Side-chain changes in a minibinder against Bifidobacterium Cas6/Cse3/CasE

The starting design is a 67-residue minibinder that lays its first helix across a surface, mostly β-strand, of the type I-E CRISPR-associated protein Cas6/Cse3/CasE from Bifidobacterium. All structures and binding effects described here are computed, not measured.

Target sequence: MPLFTRVTLNPVNPDVRKVLRSPEAIHAVVNAATSGSSRPLWRLDGDRLYIVSDQLDTDRLEARLGKPIINTLDYQPFLDKLQNGETRRFALTATPVISKDGKRTPLRTPTGMHQWAERKLIQTGACLDALDILDVHATQFNRQGRKLTFHTVEYTGVLTVTDRDKLTHAMLAGIGHGKAYGLGLMLLF

Starting binder sequence: KKTEAERAFLKGERELQAFLEWVAMEKEQNGSEEQRERFDEEAREEAEQFARERAERIAARRADRER

Predicted structure:
């Protein structure tokens, strides 16, 4: 059973601000709270943290995030209602890359980033109707002396569902690379 | 090319729509009457915060355009 969790954080709390500014810290908090699950997805929108996971330990979230508001729902009814031909707004923060000869190269031009989103949606059971790029930045993680850098693009727009089973599978699995680091959780609304 | 104020406005509108969808999902999974009443009060408080922030973003976008 996929859980969909919405965590409302207090951004003026210094301890919470520390966690929010460190993707490694968010990754660690989410992993600890979802331990024993298949790979969780998360997305941070301002002071709201969204988590998709098989299970959730709210005490572990509270241990690192102060006194957040935590609301958890069964995600399956929402996913089950999606129908082919339905139009939805979406949000996706992702790392657009092209793979050539086993190498991943970031797509840094507006055209490249747009074409990546279009191709990715087709591959996951949707058709892109409209797209805005809200932000482009580098996201860096330090992992035991190694630096991981993701060219990060914040997408929003409108899509049409073309294969609902494929799309719902992709939404639970994550879209693109960097899923453990807060990329690839697509929201529909 | 969008300005910083225009991007902030679009991010805020996206966040509002995500919140409204969350409220819709919560209504479909209603618990006891006490749980619904608590949720309704929390949702009202959050909607009021969205409205204040939205007014600020609209004002910022207008000021940026007049510059």
């Amino acid at each position: 059973m996929p859980l969909f969790t919405r965590v409302t954080l207090n951004p003026v709390n210094p301890d919470v601000r520390k966690v929010l500014r460190s993707p490694e810290a968010i990754h660690a908090v989410v992993n600890a709270a979802t331990s024993g699950s298949s790979r969780p997805l998360w997305r941070l929108d301002g002071d709201r943290l969204y988590i998709v996971s098989d299970q959730l330990d709210t005490d572990r979230l509270e241990a690192r995030l102060g006194k957040p508001i935590i609301n958890t729902l069964d995600y399956q009814p929402f996913l089950d209602k999606l129908q082919n031909g339905e139009t939805r707004r979406f949000a996706l923060t992702a790392t657009p890359v092209i793979s050539k000869d086993g190498k991943r190269t970031p797509l840094r031009t507006p055209t490249g980033m747009h074409q990546w989103a279009e191709r990715k949606l087709i591959q996951t059971g949707a058709c892109l109707d409209a797209l805005d790029i809200l932000d482009v930045h580098a996201t860096q993680f330090n992992r035991q002396g190694r630096k991981l850098t993701f060219h990060t693009v914040e997408y929003t727009g409108v899509l049409t569902v073309t294969d609902r089973d494929k799309l719902t599978h992709a939404m639970l699995a994550g879209i693109g690379h960097g899923k453990a680091y807060g990329l690839g959780l697509m929201l529909l609304f | 090319k969008k300005t910083e104020a225009e991007r902030a406005f679009l991010k805020g509108e996206r966040e509002l729509q995500a919140f409204l969808e969350w409220v819709a999902m919560e209504k479909e999974q209603n618990g006891s009457e006490e749980q619904r009443e608590r949720f309704d009060e929390e949702a009202r408080e959050e909607a009021e915060q969205f409205a204040r922030e939205r007014a600020e973003r609209i004002a910022a976008r207008r000021a940026d355009r007049e510059r």

Binder W22 and M25 cover a hydrophobic patch formed by target F4, L73, Y75 and F78. Binder Q17, A18 and E21 gather around target F189, while binder R14 pairs with target D45 and binder L10 rests on target L134. Each step mutates the binder that ranks best so far, called the baseline.

Step 1 makes M25W, replacing a methionine that lies against target F4, Y75 and F78. Predicted affinity decreases sharply. The variant has no reliable bound arrangement, possibly because the rigid indole is too large for this patch.

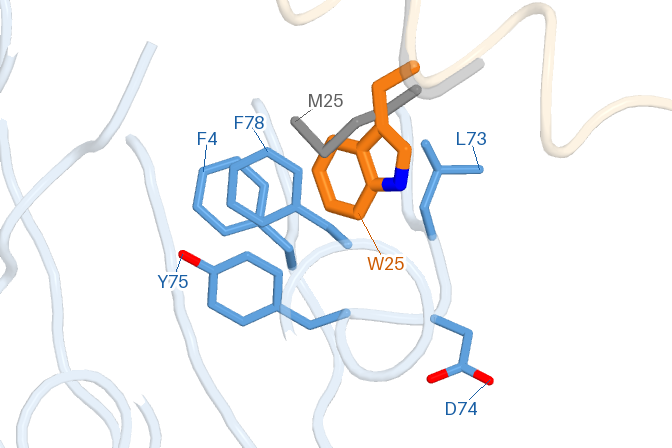
M25W beside target F4, L73, Y75 and F78, with the old side chain gray, the new one orange and target residues blue. Dashes in these pictures mark polar contacts in a single prediction; some don't hold up in repeat predictions, and the text doesn't count them.

Step 2, R7E+M25R, changes the same methionine and an arginine that only grazes target I133 and L134. The variant is expected to be a much weaker binder. It cannot be placed with confidence. Burying a charge among aromatic rings is a plausible cost, although the two effects are not separated.

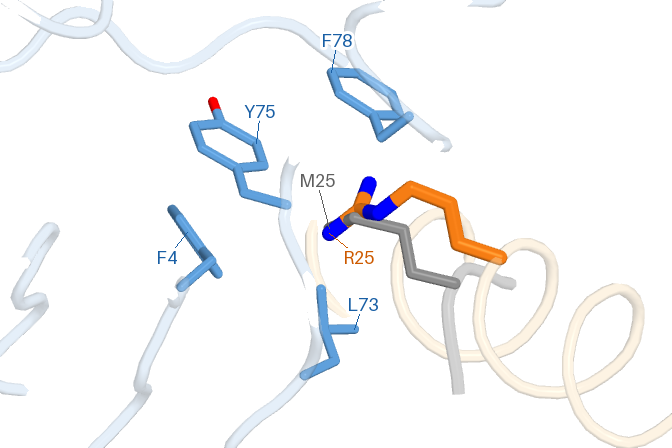
M25R with target F4, L73, Y75 and F78.

In step 3, R7E+K11G pairs that charge reversal with removal of a lysine that touches target L134 and forms a salt bridge with E154. Predicted affinity decreases greatly, and no dependable pose emerges. Losing positive charge may matter, as may glycine's tendency to loosen a helix.

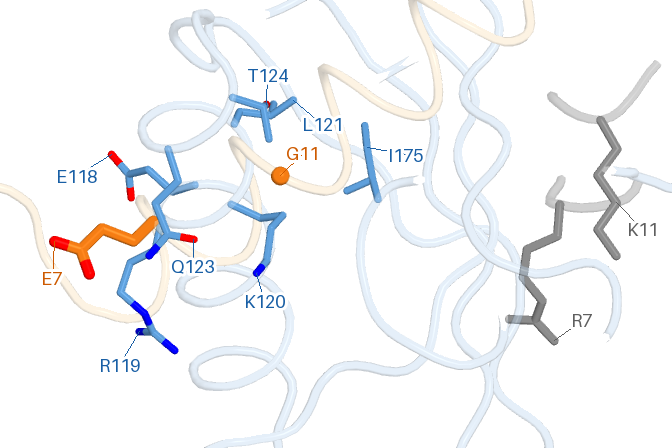
R7E+K11G laid onto the earlier design's pose, with target E118, R119, K120, L121, Q123, T124 and I175.

Step 4 is E21A+M25I. The glutamate contacts target F78 and F189 and pairs with R88, while the methionine occupies the aromatic patch. Predicted affinity increases greatly, and this variant becomes the baseline. The binder shifts, setting A21 against target L187 and F189, and I25 against target F4, L73, Y75 and F78. Binder K2 trades target D132 for D135, and binder K11 leaves target L134 and E154. Compact nonpolar side chains probably seat the helix better, but neither mutation can be credited alone.

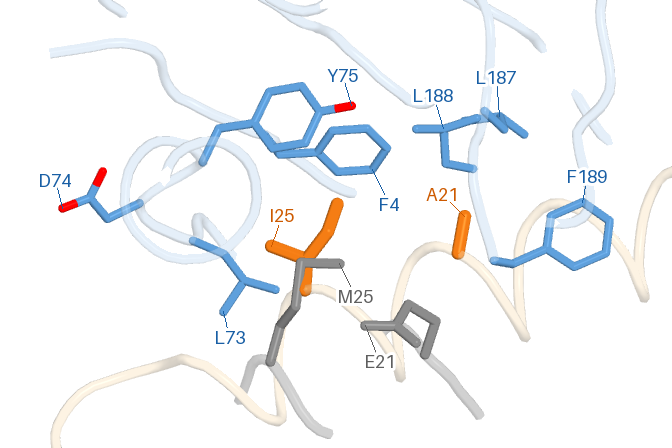
E21A+M25I with target F4, L73, Y75, L187 and F189.

Step 5, Q17M+L20P, alters two neighbours of target F189; the glutamine also touches target A91 and hydrogen-bonds to R43. A much weaker binder is expected. Binder M17 contacts target R43 and A91 without the hydrogen bond, and binder P20 still meets target F189. Proline within a helix is a likely liability, perhaps compounded by the lost polar contact.

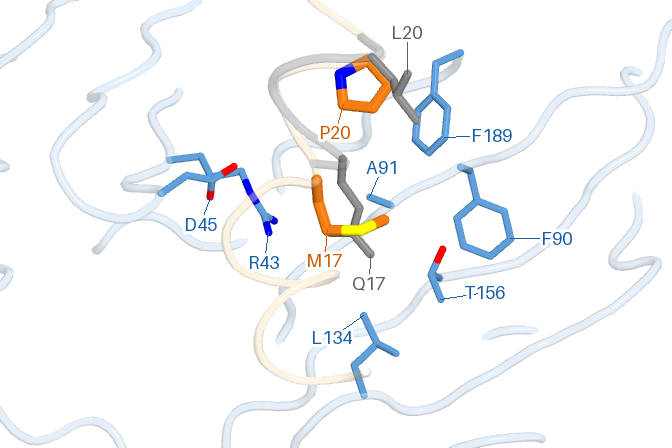
Q17M+L20P with target R43, A91 and F189.

Step 6 introduces L10S+R14Y. The leucine rests on target L134 and D135. The arginine forms salt bridges with target D45 and E154 and hydrogen bonds with T93 and the L44 backbone. Predicted affinity decreases steeply. Binder S10 bonds to the target L134 backbone and binder Y14 to target R43 and T93, but these bonds apparently cannot replace the salt bridges and the leucine's nonpolar bulk.

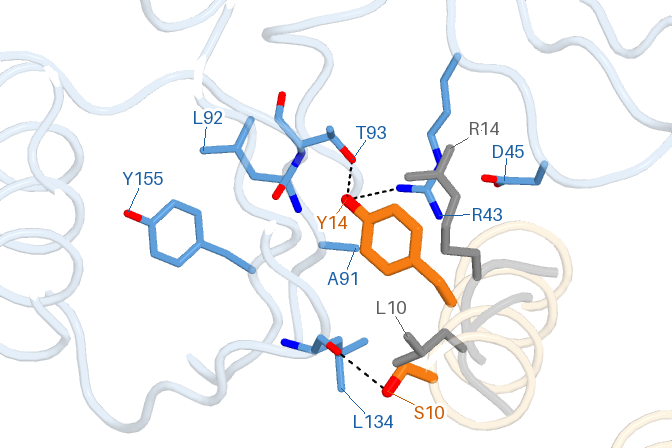
L10S+R14Y with target R43, D45, T93 and L134.

In step 7, K2Q+K11L replaces two lysines: the first pairs with target D135 and bonds to the V136 backbone, and the second hardly reaches target G46. Predicted affinity is essentially unchanged, so the baseline stays. Binder Q2 hydrogen-bonds to target D135, and binder L11 meets target D45 and G46. Binder E46 loses its salt bridge to target R48, so small gains and losses may cancel.

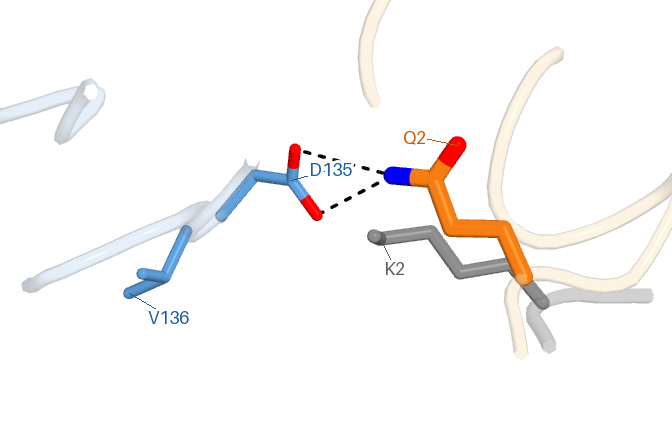
K2Q with target D135 and V136.

Step 8, L20D+I25Y, changes the leucine on target F189 and the isoleucine in the aromatic patch. The result is expected to be a far weaker binder, and its position on the target is uncertain. Tyrosine may crowd the patch, as proposed for tryptophan, while aspartate is a poor partner for a phenyl ring.

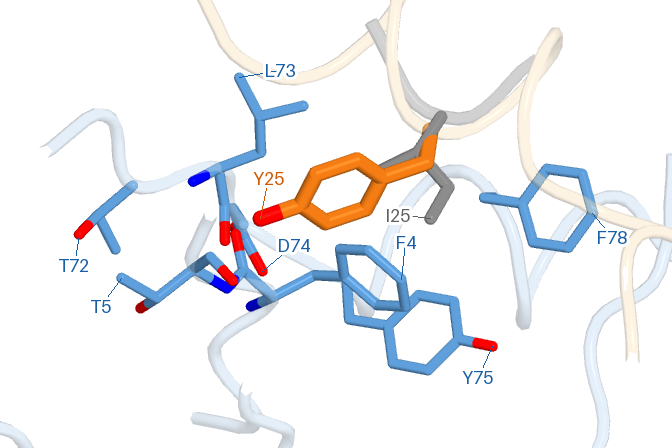
I25Y laid onto the earlier design's pose, with target F4, L73, Y75 and F78.

Step 9 makes K2H alone, at the lysine that engages target D135 and V136. Predicted affinity holds about level, and the mutation is not kept. Histidine offers a hydrogen bond to target D135, suggesting that the salt bridge from this loop is dispensable.

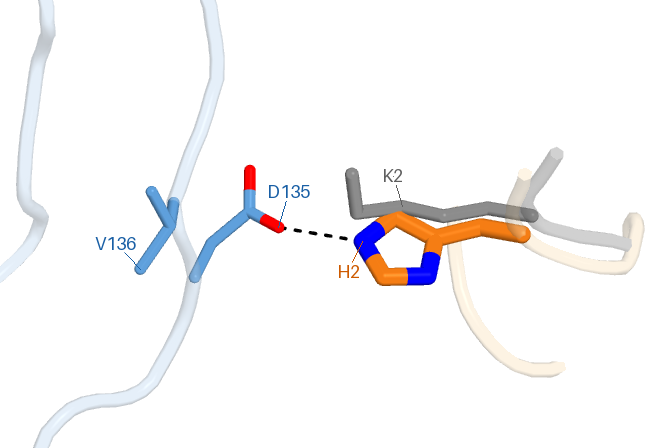
K2H with target D135 and V136.

Step 10, R14Q+A18I, replaces the arginine between target D45 and E154 and an alanine against target Y50. Predicted affinity decreases. In a shifted pose, binder Q14 touches target A91 and F189 and bonds to T156, while binder I18 reaches target Y50, L187 and F189. The lost charge pairing, the added bulk or both may displace the helix.

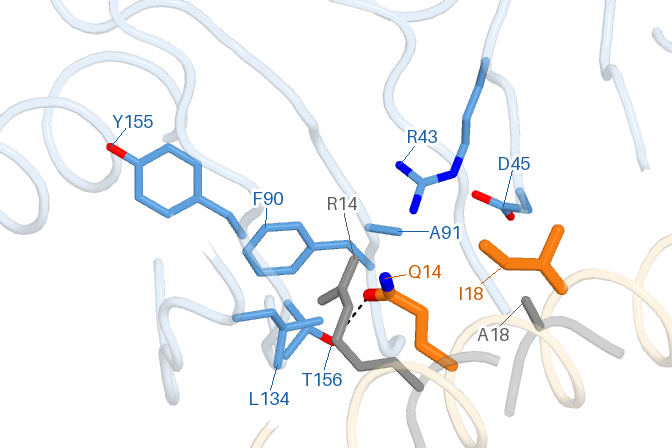
R14Q+A18I, with the old binder laid onto the new pose, beside target R43, D45, A91 and T156.

Step 11, K2E, reverses the charge of the lysine paired with target D135. Expected binding is about the same, and the baseline is retained. The glutamate now lies near the like-charged aspartate, which a mobile, solvent-exposed chain end can probably accommodate.

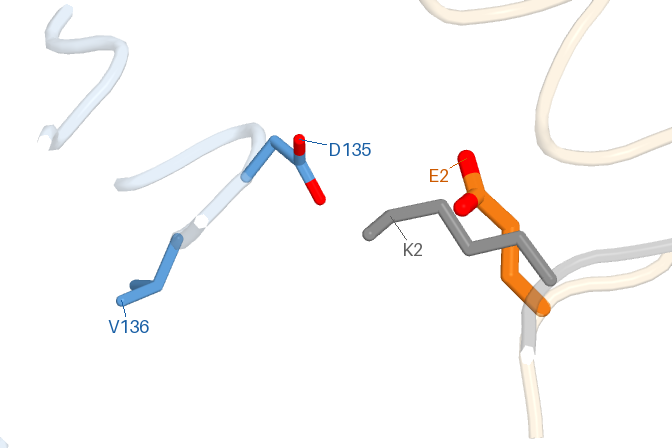
K2E with target D135 and V136.

In step 12, F19R+A21K replaces a phenylalanine that skims target Y50 and the alanine on target L187 and F189. Predicted affinity decreases by a wide margin, with no trustworthy model of the complex. A long, charged side chain at binder position 21 probably suits this nonpolar surface poorly, though F19R may contribute.

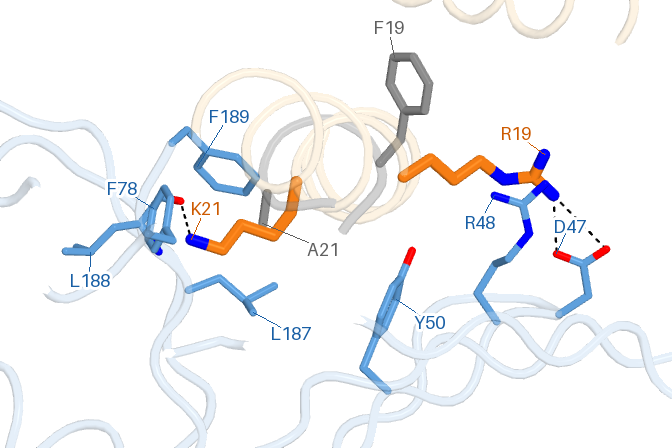
F19R+A21K with target R48, Y50, F78, L187 and F189.

Step 13 is L10I+W22F. The leucine contacts target L134 and D135, and the tryptophan spans target F4, T5, R6, Y50, N71 and L73. Predicted affinity changes little, and the pair is not adopted. Binder I10 keeps the leucine's partners, binder F22 keeps the tryptophan's except T5, and binder F9 and E13 now touch target L134. A smaller aromatic ring appears adequate here.

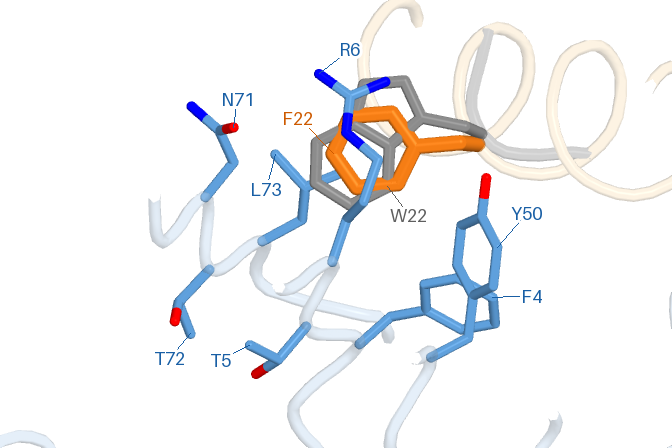
W22F with target F4, T5, R6, Y50, N71 and L73.

Step 14, L10I+G31F, combines the same leucine mutation with one at a loop glycine that has no steady target contact. This variant is expected to be a much stronger binder and becomes the baseline. Binder F9, I10 and E13 again surround target L134, while binder F31 only brushes target L73. The contrast with step 13 points toward G31F, but W22F could have masked a benefit from L10I. The contacts do not explain the size of the gain.

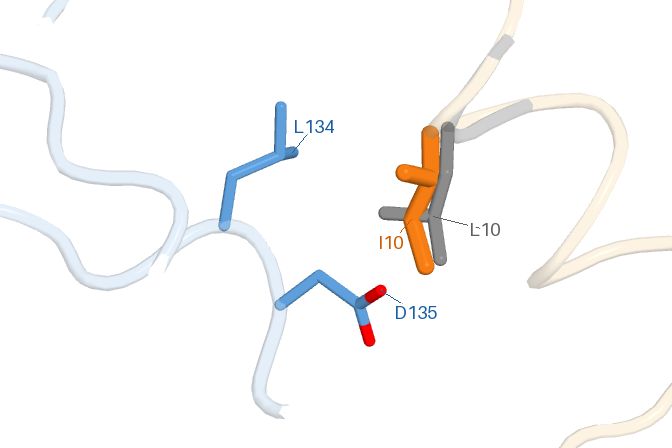
L10I with target L134 and D135.

Step 15, A18Y, enlarges an alanine that now sits against target D45 and Y50. A weaker binder is expected. The tyrosine adds contacts with target R43 and L187, but binder R14 loses its hydrogen bonds to target R43 and L44. Bulk here seems to disturb the neighbouring polar network, a reading compatible with step 10.

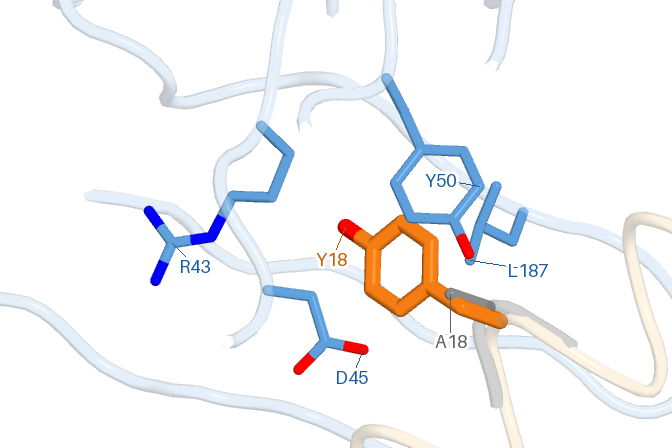
A18Y with target R43, D45, Y50 and L187.

Step 16, E26G, removes a glutamate side chain in marginal contact with target L73. Predicted affinity increases, and the mutation is kept. The glycine itself makes little contact, but binder F31 now settles against target L73, while binder W22 releases target T5 and Y50. Extra room or flexibility near the helix end may let the loop approach.

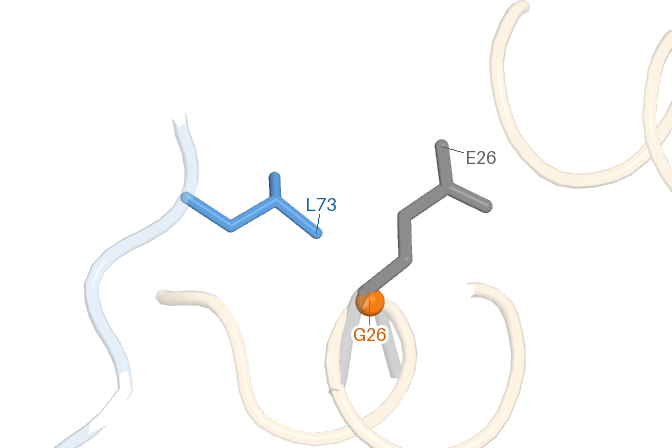
E26G with target L73.

The best design overall carries L10I+E21A+M25I+E26G+G31F. It has a confidently modelled interface and is expected to be a much stronger binder than the starting design.

Final binder sequence: KKTEAERAFIKGERELQAFLAWVAIGKEQNFSEEQRERFDEEAREEAEQFARERAERIAARRADRER

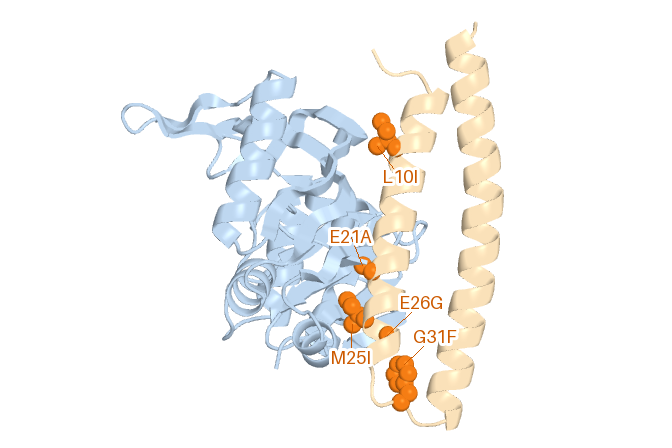
The whole final complex, with the target pale blue, the binder pale orange and side chains that differ from the start as orange spheres.

The predictions favor an intact helix with a closely fitting nonpolar face. On the binder, this means isoleucine at 25 for target F4, L73, Y75 and F78, an aromatic ring at 22, and alanines at 18 and 21 facing target Y50 and L187. Leucine at binder position 20 covers target F189, and a branched aliphatic residue at 10 covers target L134. Phenylalanine at 31, together with glycine at 26, extends the contact around target L73.

Among polar binder residues, the favored designs keep R14 between target D45 and E154, with Q17 bonded to target R43, although neither was varied alone. Binder position 2 tolerates either charge. The predictions disfavor large rings at binder positions 18 and 25 and, on the less direct evidence of paired mutations, charge at 20, 21 or 25, loss of R14, and helix-breaking residues at 11 or 20.